# Shaping a minibinder against kinase-associated protein B

The starting design is a 72-residue minibinder that lays its second and third helices against kinase-associated protein B from Bacillaceae. All structures here are predicted, and every verdict on binding is computed from their interfaces rather than measured.

Target sequence: MTIGDLVTAHYKSGKYTGTITGIRPGGYTVKVTSVLRHPAQGDLHHPNQAEDVFFHERKALAHLEQANIAESAVHPFEGEPEAYNDSLFAAVRKLENRLKEKDDAFSRRSLQALEEVKKEYAIMYKISFE

Starting binder: GESAEFESERLIAVLLDFADFVLREPRFSPGQKEFAREMRERLLRYRGIEDYSLRYFLAERFLRKVRRYYFA

In silico complex, binder last:
């Protein structure tokens, strides 16, 4: 894989499409083009735990944000990514629907966190979740 | 305006100092340090936002999170 290649990348429980903008030992710098999966809410170090953890709000990587990602988490992507705002909306709805299907403390806290995150996205990207 | 520019930069600077404090201190949990790292990265990007009202809004959201997560 070389600079300019379109890839998928996993980053801190989120999944994205992006382009490679740099090559580094053991990884790539990836510039985000779309969101395939919104990151989980809560404590990155204690996934799926609602209690006895530092539970916090987590936003997806922003449009054109660059992140350093291990090569094992980067794969070639064939196709055309959605526009970032459409992809973000879809990723948020997908996560929201999954959380609403569950009836546990983690899902309830995650929905509360996601509601706050949606307020920020609405202002940042001028999108409506209502 | 000038007030929004000053207020947002002052708030960002305070939050960056707090993030650095969290990252220096061994008593904070890995999750608390990860949030401080994320906050620092985003606040540094917010300094490039020329819409000072939007910049203030985003920084103030972090202030609320800091109050809730570290001082509640």
């Amino acid at each position: 894989m070389t600079i300019g290649d379109l890839v998928t990348a996993h980053y801190k429980s989120g999944k994205y499409t992006g382009t490679i903008t740099g090559i580094r030992p053991g990884g790539y710098t990836v510039k985000v083009t779309s969101v395939l999966r919104h990151p989980a809410q809560g404590d990155l170090h204690h996934p799926n735990q609602a209690e006895d953890v530092f539970f916090h709000e987590r936003k997806a990587l922003a449009h054109l944000e660059q992140a350093n990602i291990a090569e094992s988490a980067v794969h070639p992507f064939e196709g055309e990514p959605e526009a970032y705002n459409d992809s973000l909306f879809a990723a948020v709805r997908k996560l929201e629907n999954r959380l609403k299907e569950k009836d546990d403390a983690f899902s309830r806290r995650s929905l509360q966190a996601l509601e706050e995150v949606k307020k920020e996205y609405a202002i940042m990207y001028k999108i409506s979740f209502e | 305006g000038e007030s929004a520019e000053f207020e947002s930069e002052r708030l960002i600077a305070v939050l960056l100092d707090f993030a650095d404090f969290v990252l220096r201190e061994p008593r904070f949990s890995p999750g608390q340090k990860e949030f401080a790292r994320e906050m620092r990265e985003r606040l540094l990007r917010y300094r490039g936002i020329e819409d000072y009202s939007l910049r203030y809004f985003l920084a103030e959201r972090f202030l609320r999170k800091v109050r809730r997560y570290y001082f509640a």

On the binder's helix 2, Gln32 and Phe35 rest against target Phe54, while Arg42 pairs with target Glu65. On helix 3, Tyr69 also meets target Phe54, and Arg61, Lys65 and Arg68 face an acidic patch formed by target Glu57, Glu116 and Glu120. Binder Phe57 and Leu58 lie against target Ile123 and Met124, respectively.

Each candidate makes one or more replacements in the binder that is the running best, initially the starting design.

## Tyrosine in place of Phe57

Phe57, on helix 3, touches target Ile123. What happens when tyrosine adds a hydroxyl to its ring?

Predicted affinity is about the same, so the starting design stays. Tyrosine keeps the contact, which suggests that the shared ring is enough for it. Elsewhere, binder Glu34 gains a salt bridge to target Arg58.

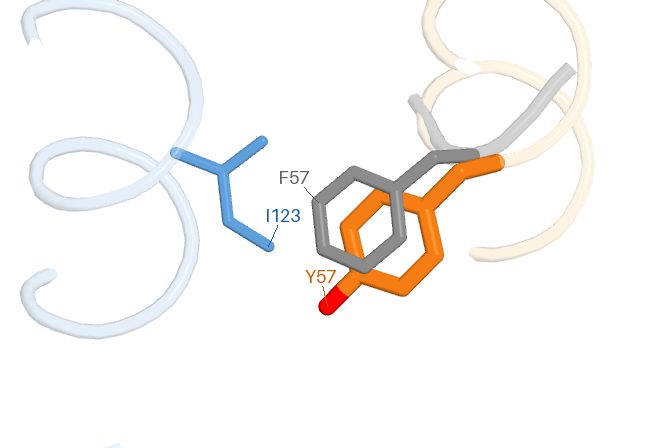
Tyrosine (orange) in place of Phe57 (gray), with target Ile123 (blue). Each close-up shows one of several predicted models, with close polar atoms joined by dashes; the discussion ignores those that don't recur across predictions.

## Phenylalanine in place of Pro30, arginine in place of Gln32, leucine in place of Phe35

On helix 2, Pro30 meets target His45, Gln32 meets target Phe54, and Phe35 lies against target Phe54 and His56. How does the binder fare with all three replaced?

Predicted affinity decreases, and the candidate is dropped. It cannot be placed reliably on the target. Disturbed packing against these rings is plausible, but no single replacement can be blamed.

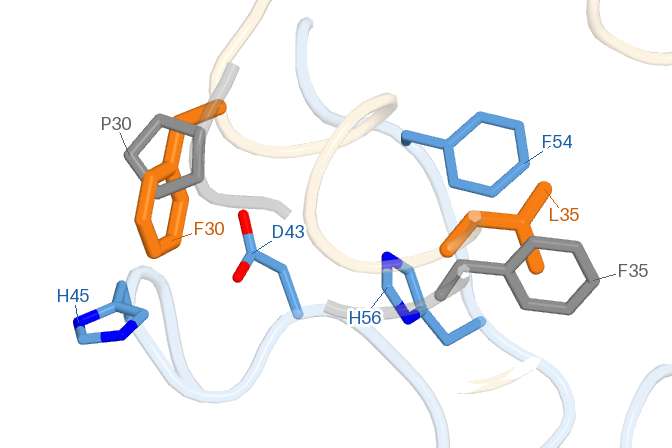
Leucine in place of Phe35 and phenylalanine in place of Pro30, with target His45, Phe54 and His56.

## Arginine in place of Lys65

Lys65, on helix 3, forms salt bridges with target Glu57 and Glu120. What follows when arginine carries the positive charge instead?

A large decrease in predicted affinity follows, and lysine stays. No dependable binding pose emerges to explain it. Charge alone seems insufficient, perhaps because arginine's broad, flat tip fits poorly between the two acids.

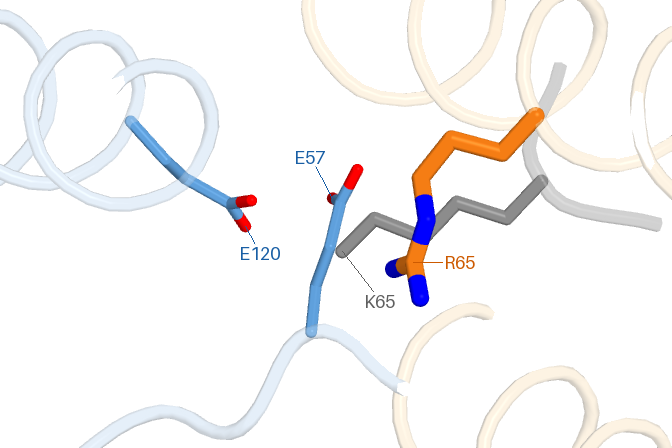
Arginine in place of Lys65, with target Glu57 and Glu120.

## Aspartate in place of Glu34

Glu34, on helix 2, pairs with target Lys12 and touches target Leu44. What does shortening this acid by one carbon do?

It increases predicted affinity, making this candidate the running best. Asp34 rests against target His45 and hydrogen-bonds to it, which may outweigh sitting near the like charge of target Asp43.

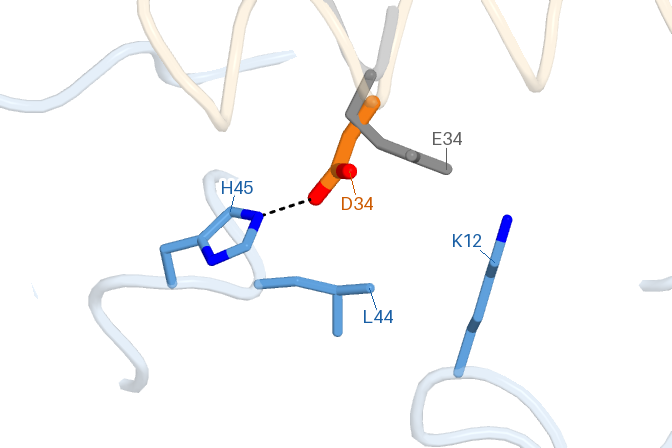
Aspartate in place of Glu34, with target Lys12, Leu44 and His45.

## Phenylalanine in place of Tyr70

Tyr70, near the end of helix 3, leans on target Phe54. How does the design respond to removing its hydroxyl?

Predicted affinity increases, and Phe70 is carried forward. The ring keeps the same partner, so the contacts do not explain the gain, though a less polar ring may suit this aromatic neighbor.

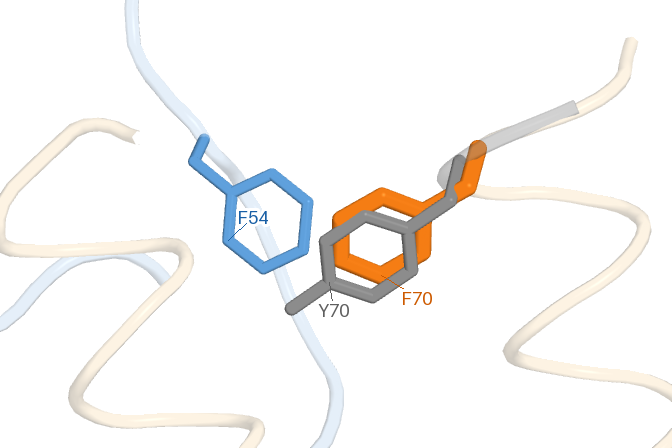
Phenylalanine in place of Tyr70, with target Phe54.

## Proline in place of Asp34, glutamate in place of Lys65, proline in place of Tyr69

In the running best, Asp34 now pairs with target Lys12, and Lys65 bridges target Glu57 and Glu120. Tyr69 touches target Phe54 and His56 and hydrogen-bonds to the backbone of target Glu57. What comes of replacing all three?

Predicted affinity decreases sharply, and none is kept. The binder's position becomes uncertain. Prolines can disrupt helices and glutamate may repel the acidic patch, but these effects cannot be separated here.

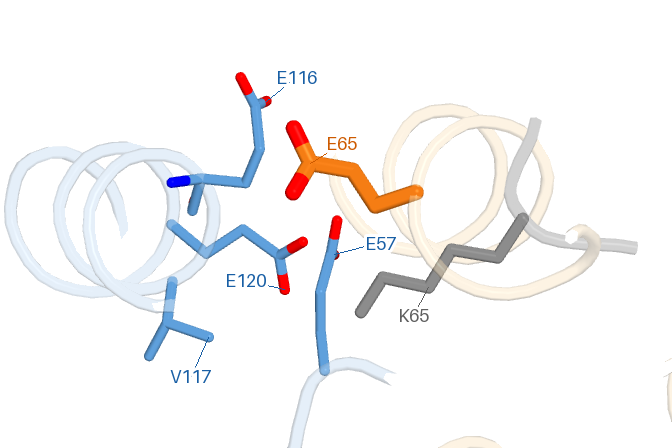
Glutamate in place of Lys65, overlaid on the earlier design's pose, with target Glu57, Glu116 and Glu120.

## Glutamate in place of Arg68

Arg68, on helix 3, makes a salt bridge with target Glu57. What if its charge is reversed?

The result is a steep decrease in predicted affinity, so arginine remains. Although the complex cannot be modelled with confidence, a likely cause is that attraction to the target's acid turns into repulsion.

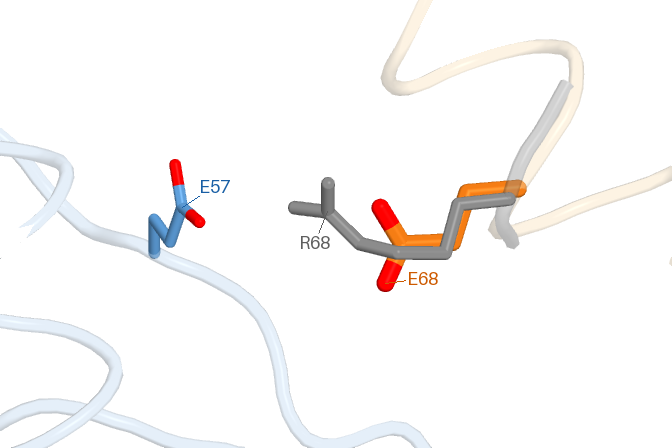
Glutamate in place of Arg68, with target Glu57.

## Tryptophan in place of Arg61

Arg61, on helix 3, pairs with target Glu116 and Glu120 and hydrogen-bonds to the former's backbone. How does a large aromatic side chain compare?

With tryptophan, predicted affinity decreases, and the running best stands. The ring lies against target Glu57, Lys59 and Glu120, but arginine's salt bridges disappear, as does the one from binder Lys65 to target Glu120. Extra packing apparently cannot make up for the missing charge.

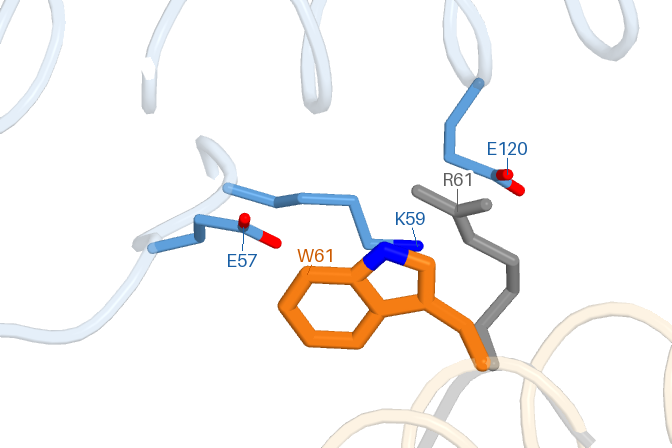
Tryptophan in place of Arg61, the old binder overlaid on the new pose, with target Glu57, Lys59 and Glu120.

## Alanine in place of Ser29, glutamate in place of Leu54, phenylalanine in place of Tyr69

Ser29, in a binder loop, grazes target Phe54, and Leu54, on helix 3, grazes target Ile123. Tyr69 contacts target Phe54, His56 and the Glu57 backbone. What do these replacements do together?

They greatly decrease predicted affinity and are discarded. No trustworthy pose is found. Losing the tyrosine's hydrogen bond or putting an acid beside a nonpolar surface could each contribute.

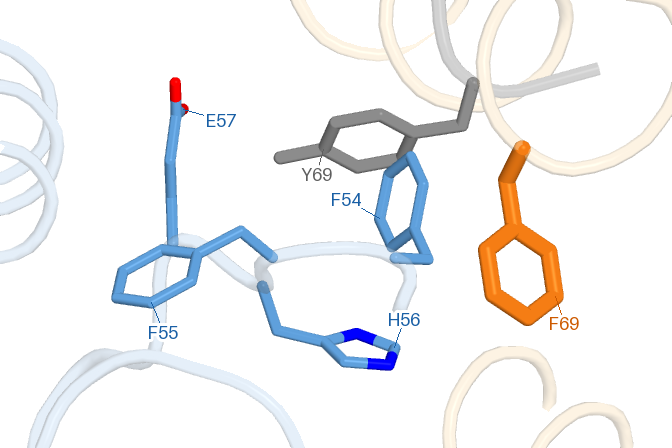
Phenylalanine in place of Tyr69, with target Phe54, His56 and Glu57.

## Leucine in place of Arg61

Arg61 still bridges target Glu116 and Glu120. Where does a compact, nonpolar leucine leave the design?

Predicted affinity decreases, so leucine is set aside. It touches target Glu120 but forms no salt bridge. As with tryptophan, removing a positive charge beside the acidic patch is the probable cost.

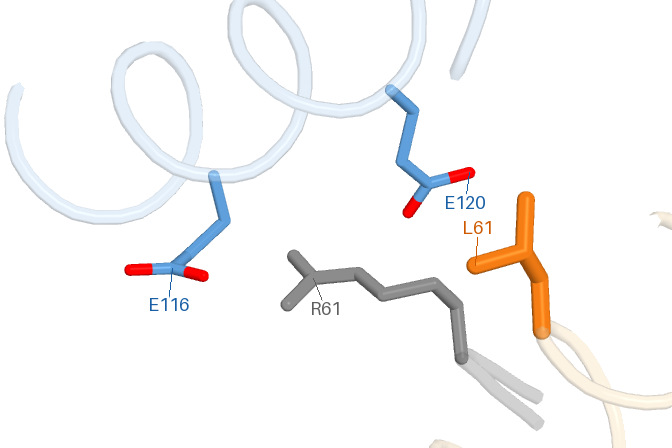
Leucine in place of Arg61, with target Glu116 and Glu120.

## Methionine in place of Arg42, lysine in place of Arg61, tyrosine in place of Phe62

Arg42, on helix 2, pairs with target Glu65 and hydrogen-bonds to the target backbone at Lys59 and Ala60. On helix 3, Arg61 bridges target Glu116 and Glu120, while Phe62 has no consistent partner. What is the combined effect?

Predicted affinity increases, and all three enter the running best. Met42 lies against target Lys59 and Met124, Lys61 touches target Glu120, and Tyr62 hydrogen-bonds to target Lys59. New contacts may offset the lost salt bridges while position 61 stays positive, but no replacement can be credited alone.

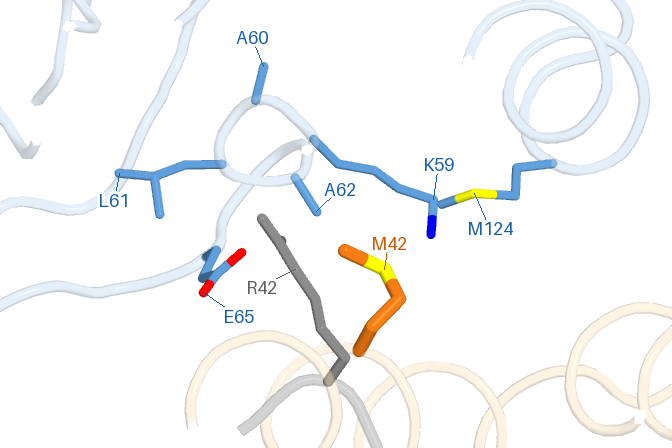
Methionine in place of Arg42, with target Lys59, Ala60, Glu65 and Met124.

## Phenylalanine in place of Arg45

Arg45, on helix 2, touches target Ala62 and Glu65 and hydrogen-bonds to the backbone of target His63. How does an uncharged ring do here?

The ring increases predicted affinity and is retained. Phe45 settles against target Ala62, His63, Glu65 and Met124, suggesting that broad packing is worth more here than arginine's hydrogen bond.

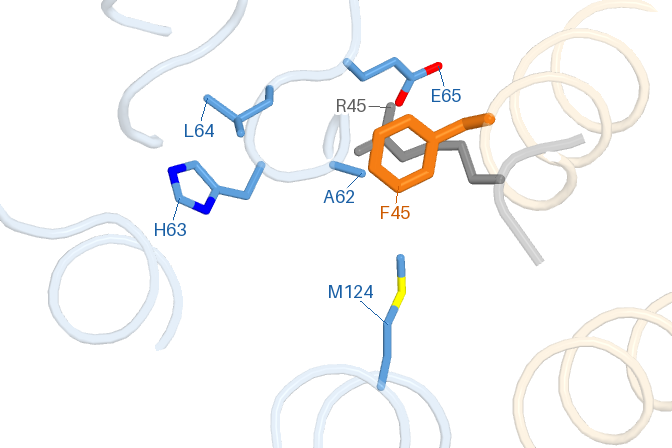
Phenylalanine in place of Arg45, with target Ala62, His63, Glu65 and Met124.

## Proline in place of Phe57, tyrosine in place of Leu58, histidine in place of Arg68

Along helix 3, Phe57 currently has no lasting contact, Leu58 touches target Met124, and Arg68 pairs with target Glu57. What happens when all three change?

Predicted affinity decreases markedly, leaving the running best as it is. Tyr58 keeps leucine's partner and hydrogen-bonds to the backbone of target Glu120, but neither Pro57 nor His68 steadily engages the target. The lost salt bridge and a proline within the helix are both plausible causes.

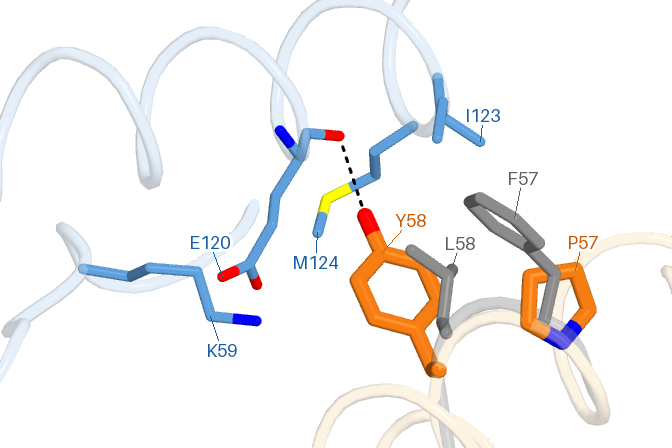
Tyrosine in place of Leu58 and proline in place of Phe57, with target Glu120, Ile123 and Met124.

## Tyrosine in place of Phe57, in a changed setting

With Phe57 lacking a regular target partner in the running best, what does tyrosine do now?

Predicted affinity holds roughly level, and phenylalanine stays. Tyr57 reaches target Ile123, but that contact seems to add little.

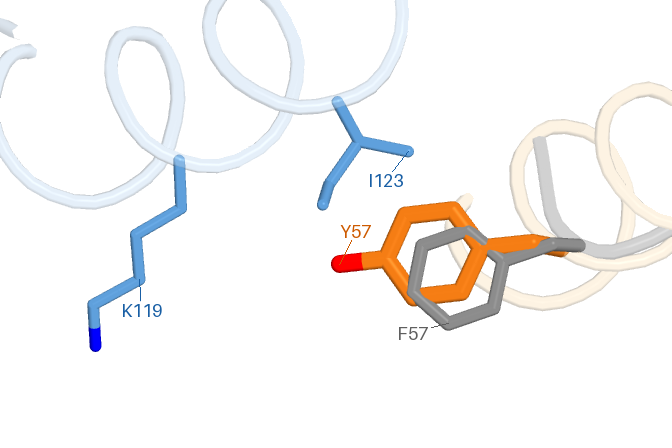
Tyrosine in place of Phe57, with target Lys119 and Ile123.

## Lysine in place of Glu38

Glu38, on helix 2, forms a salt bridge with target Arg58. What results from making it positive?

There is a large decrease in predicted affinity, and the replacement is rejected. Lys38 pairs with target Glu65 instead, while binder Met42 and Phe45 lose contact with target Lys59 and Ala62, respectively. The new pairing apparently cannot repay the loss of the original bridge and nearby packing.

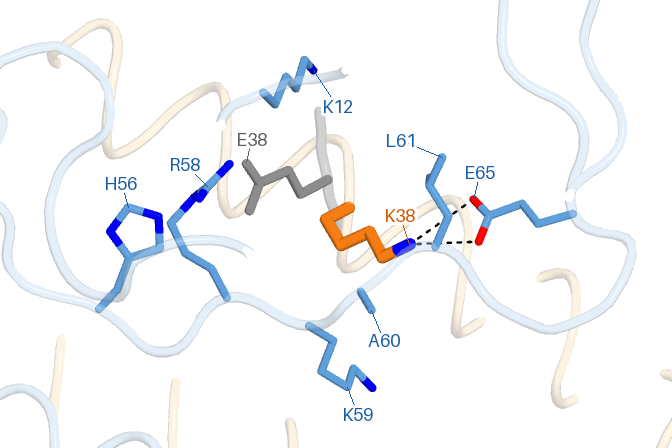
Lysine in place of Glu38, with target Lys12, Arg58, Lys59 and Glu65.

## Lysine in place of Met42

Met42 now rests on target Lys59 alone. How does another flexible chain, this one with a positive tip, compare?

Predicted affinity increases, and Lys42 joins the running best. It keeps that contact, pairs with target Glu65 and hydrogen-bonds to the backbone of target Ala60. Recovering polar contacts like those of the original arginine probably helps, even though binder Phe45 and Tyr46 lose touch with target Met124.

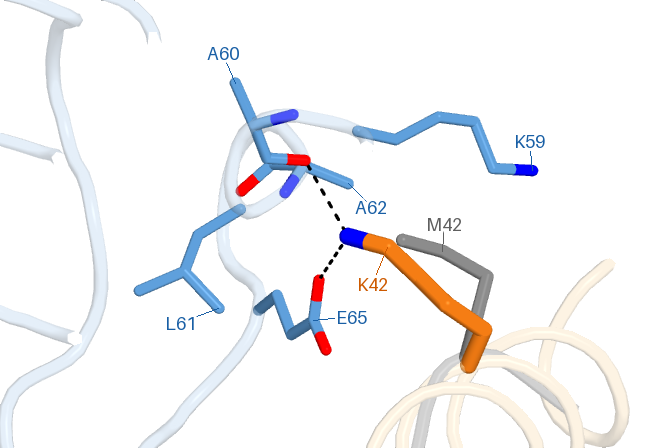
Lysine in place of Met42, with target Lys59, Ala60 and Glu65.

## Lysine in place of Glu41

Glu41, on helix 2, hydrogen-bonds to target Tyr11 and pairs with target Lys12, while sitting near the like charge of target Glu65. What does reversing its charge bring?

It leaves predicted affinity essentially unchanged, so glutamate remains. Lys41 pairs with target Glu65, hydrogen-bonds to the backbone of target Gln66 and touches target Ala67. One set of partners appears about as useful as the other.

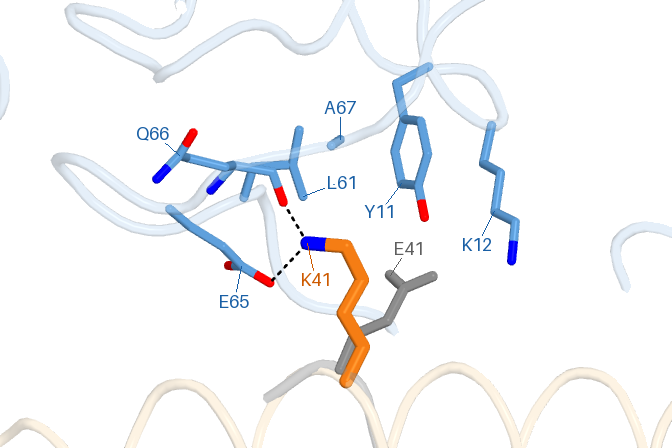
Lysine in place of Glu41, with target Tyr11, Lys12, Glu65, Gln66 and Ala67.

## Tyrosine in place of Leu54, methionine in place of Leu58, phenylalanine in place of Tyr62

On helix 3, Leu54 and Leu58 both touch target Met124, and Tyr62 lies against target Lys59. How does this candidate fare?

Predicted affinity decreases steeply, and the replacements are not adopted. Tyr54 and Met58 still meet target Met124, while Phe62 only brushes target Lys59, and binder Asp34 switches partners. The fit may have shifted, but the contacts do not clearly explain so large a loss.

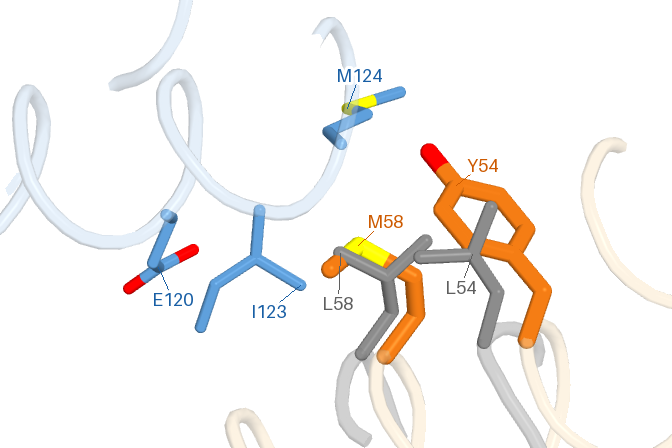
Methionine in place of Leu58 and tyrosine in place of Leu54, with target Glu120, Ile123 and Met124.

## The overall best design

Which candidate comes out ahead?

It is the one that puts lysine in place of Met42. It differs from the start by carrying Asp34, Lys42, Phe45, Lys61, Tyr62 and Phe70. Its predicted affinity is far higher than the starting design's, and its interface is modelled with confidence.

Final binder: GESAEFESERLIAVLLDFADFVLREPRFSPGQKDFAREMREKLLFYRGIEDYSLRYFLAEKYLRKVRRYFFA

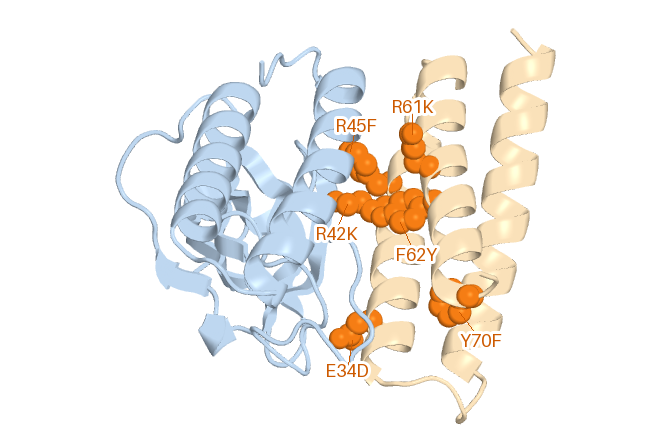
The whole final complex, with the target pale blue, the binder pale orange and side chains that differ from the start as orange spheres.

## What does this target want from a binder?

On helix 3, the predictions favor positive side chains facing the target's acidic patch: lysine specifically at 65, arginine at 68, and lysine or arginine at 61. Around target Phe54 they favor aromatic packing, supplied by binder Phe35, Tyr69 and Phe70, although only position 70 is tested alone. The best design also keeps binder Leu54 and Leu58 against target Met124, and binder Tyr62 against target Lys59.

On helix 2, they favor a short acid at 34 near target His45, glutamate at 38 for target Arg58, lysine over methionine at 42 for target Glu65, and phenylalanine at 45 against target Ala62. Binder position 41 accepts glutamate or lysine, much as 57 on helix 3 accepts phenylalanine or tyrosine.

The predictions argue against reversing the binder's charge at 38 or 68, removing it at 61, or using arginine at 65. Prolines introduced within the helices also look unfavorable, though they appear only alongside other replacements.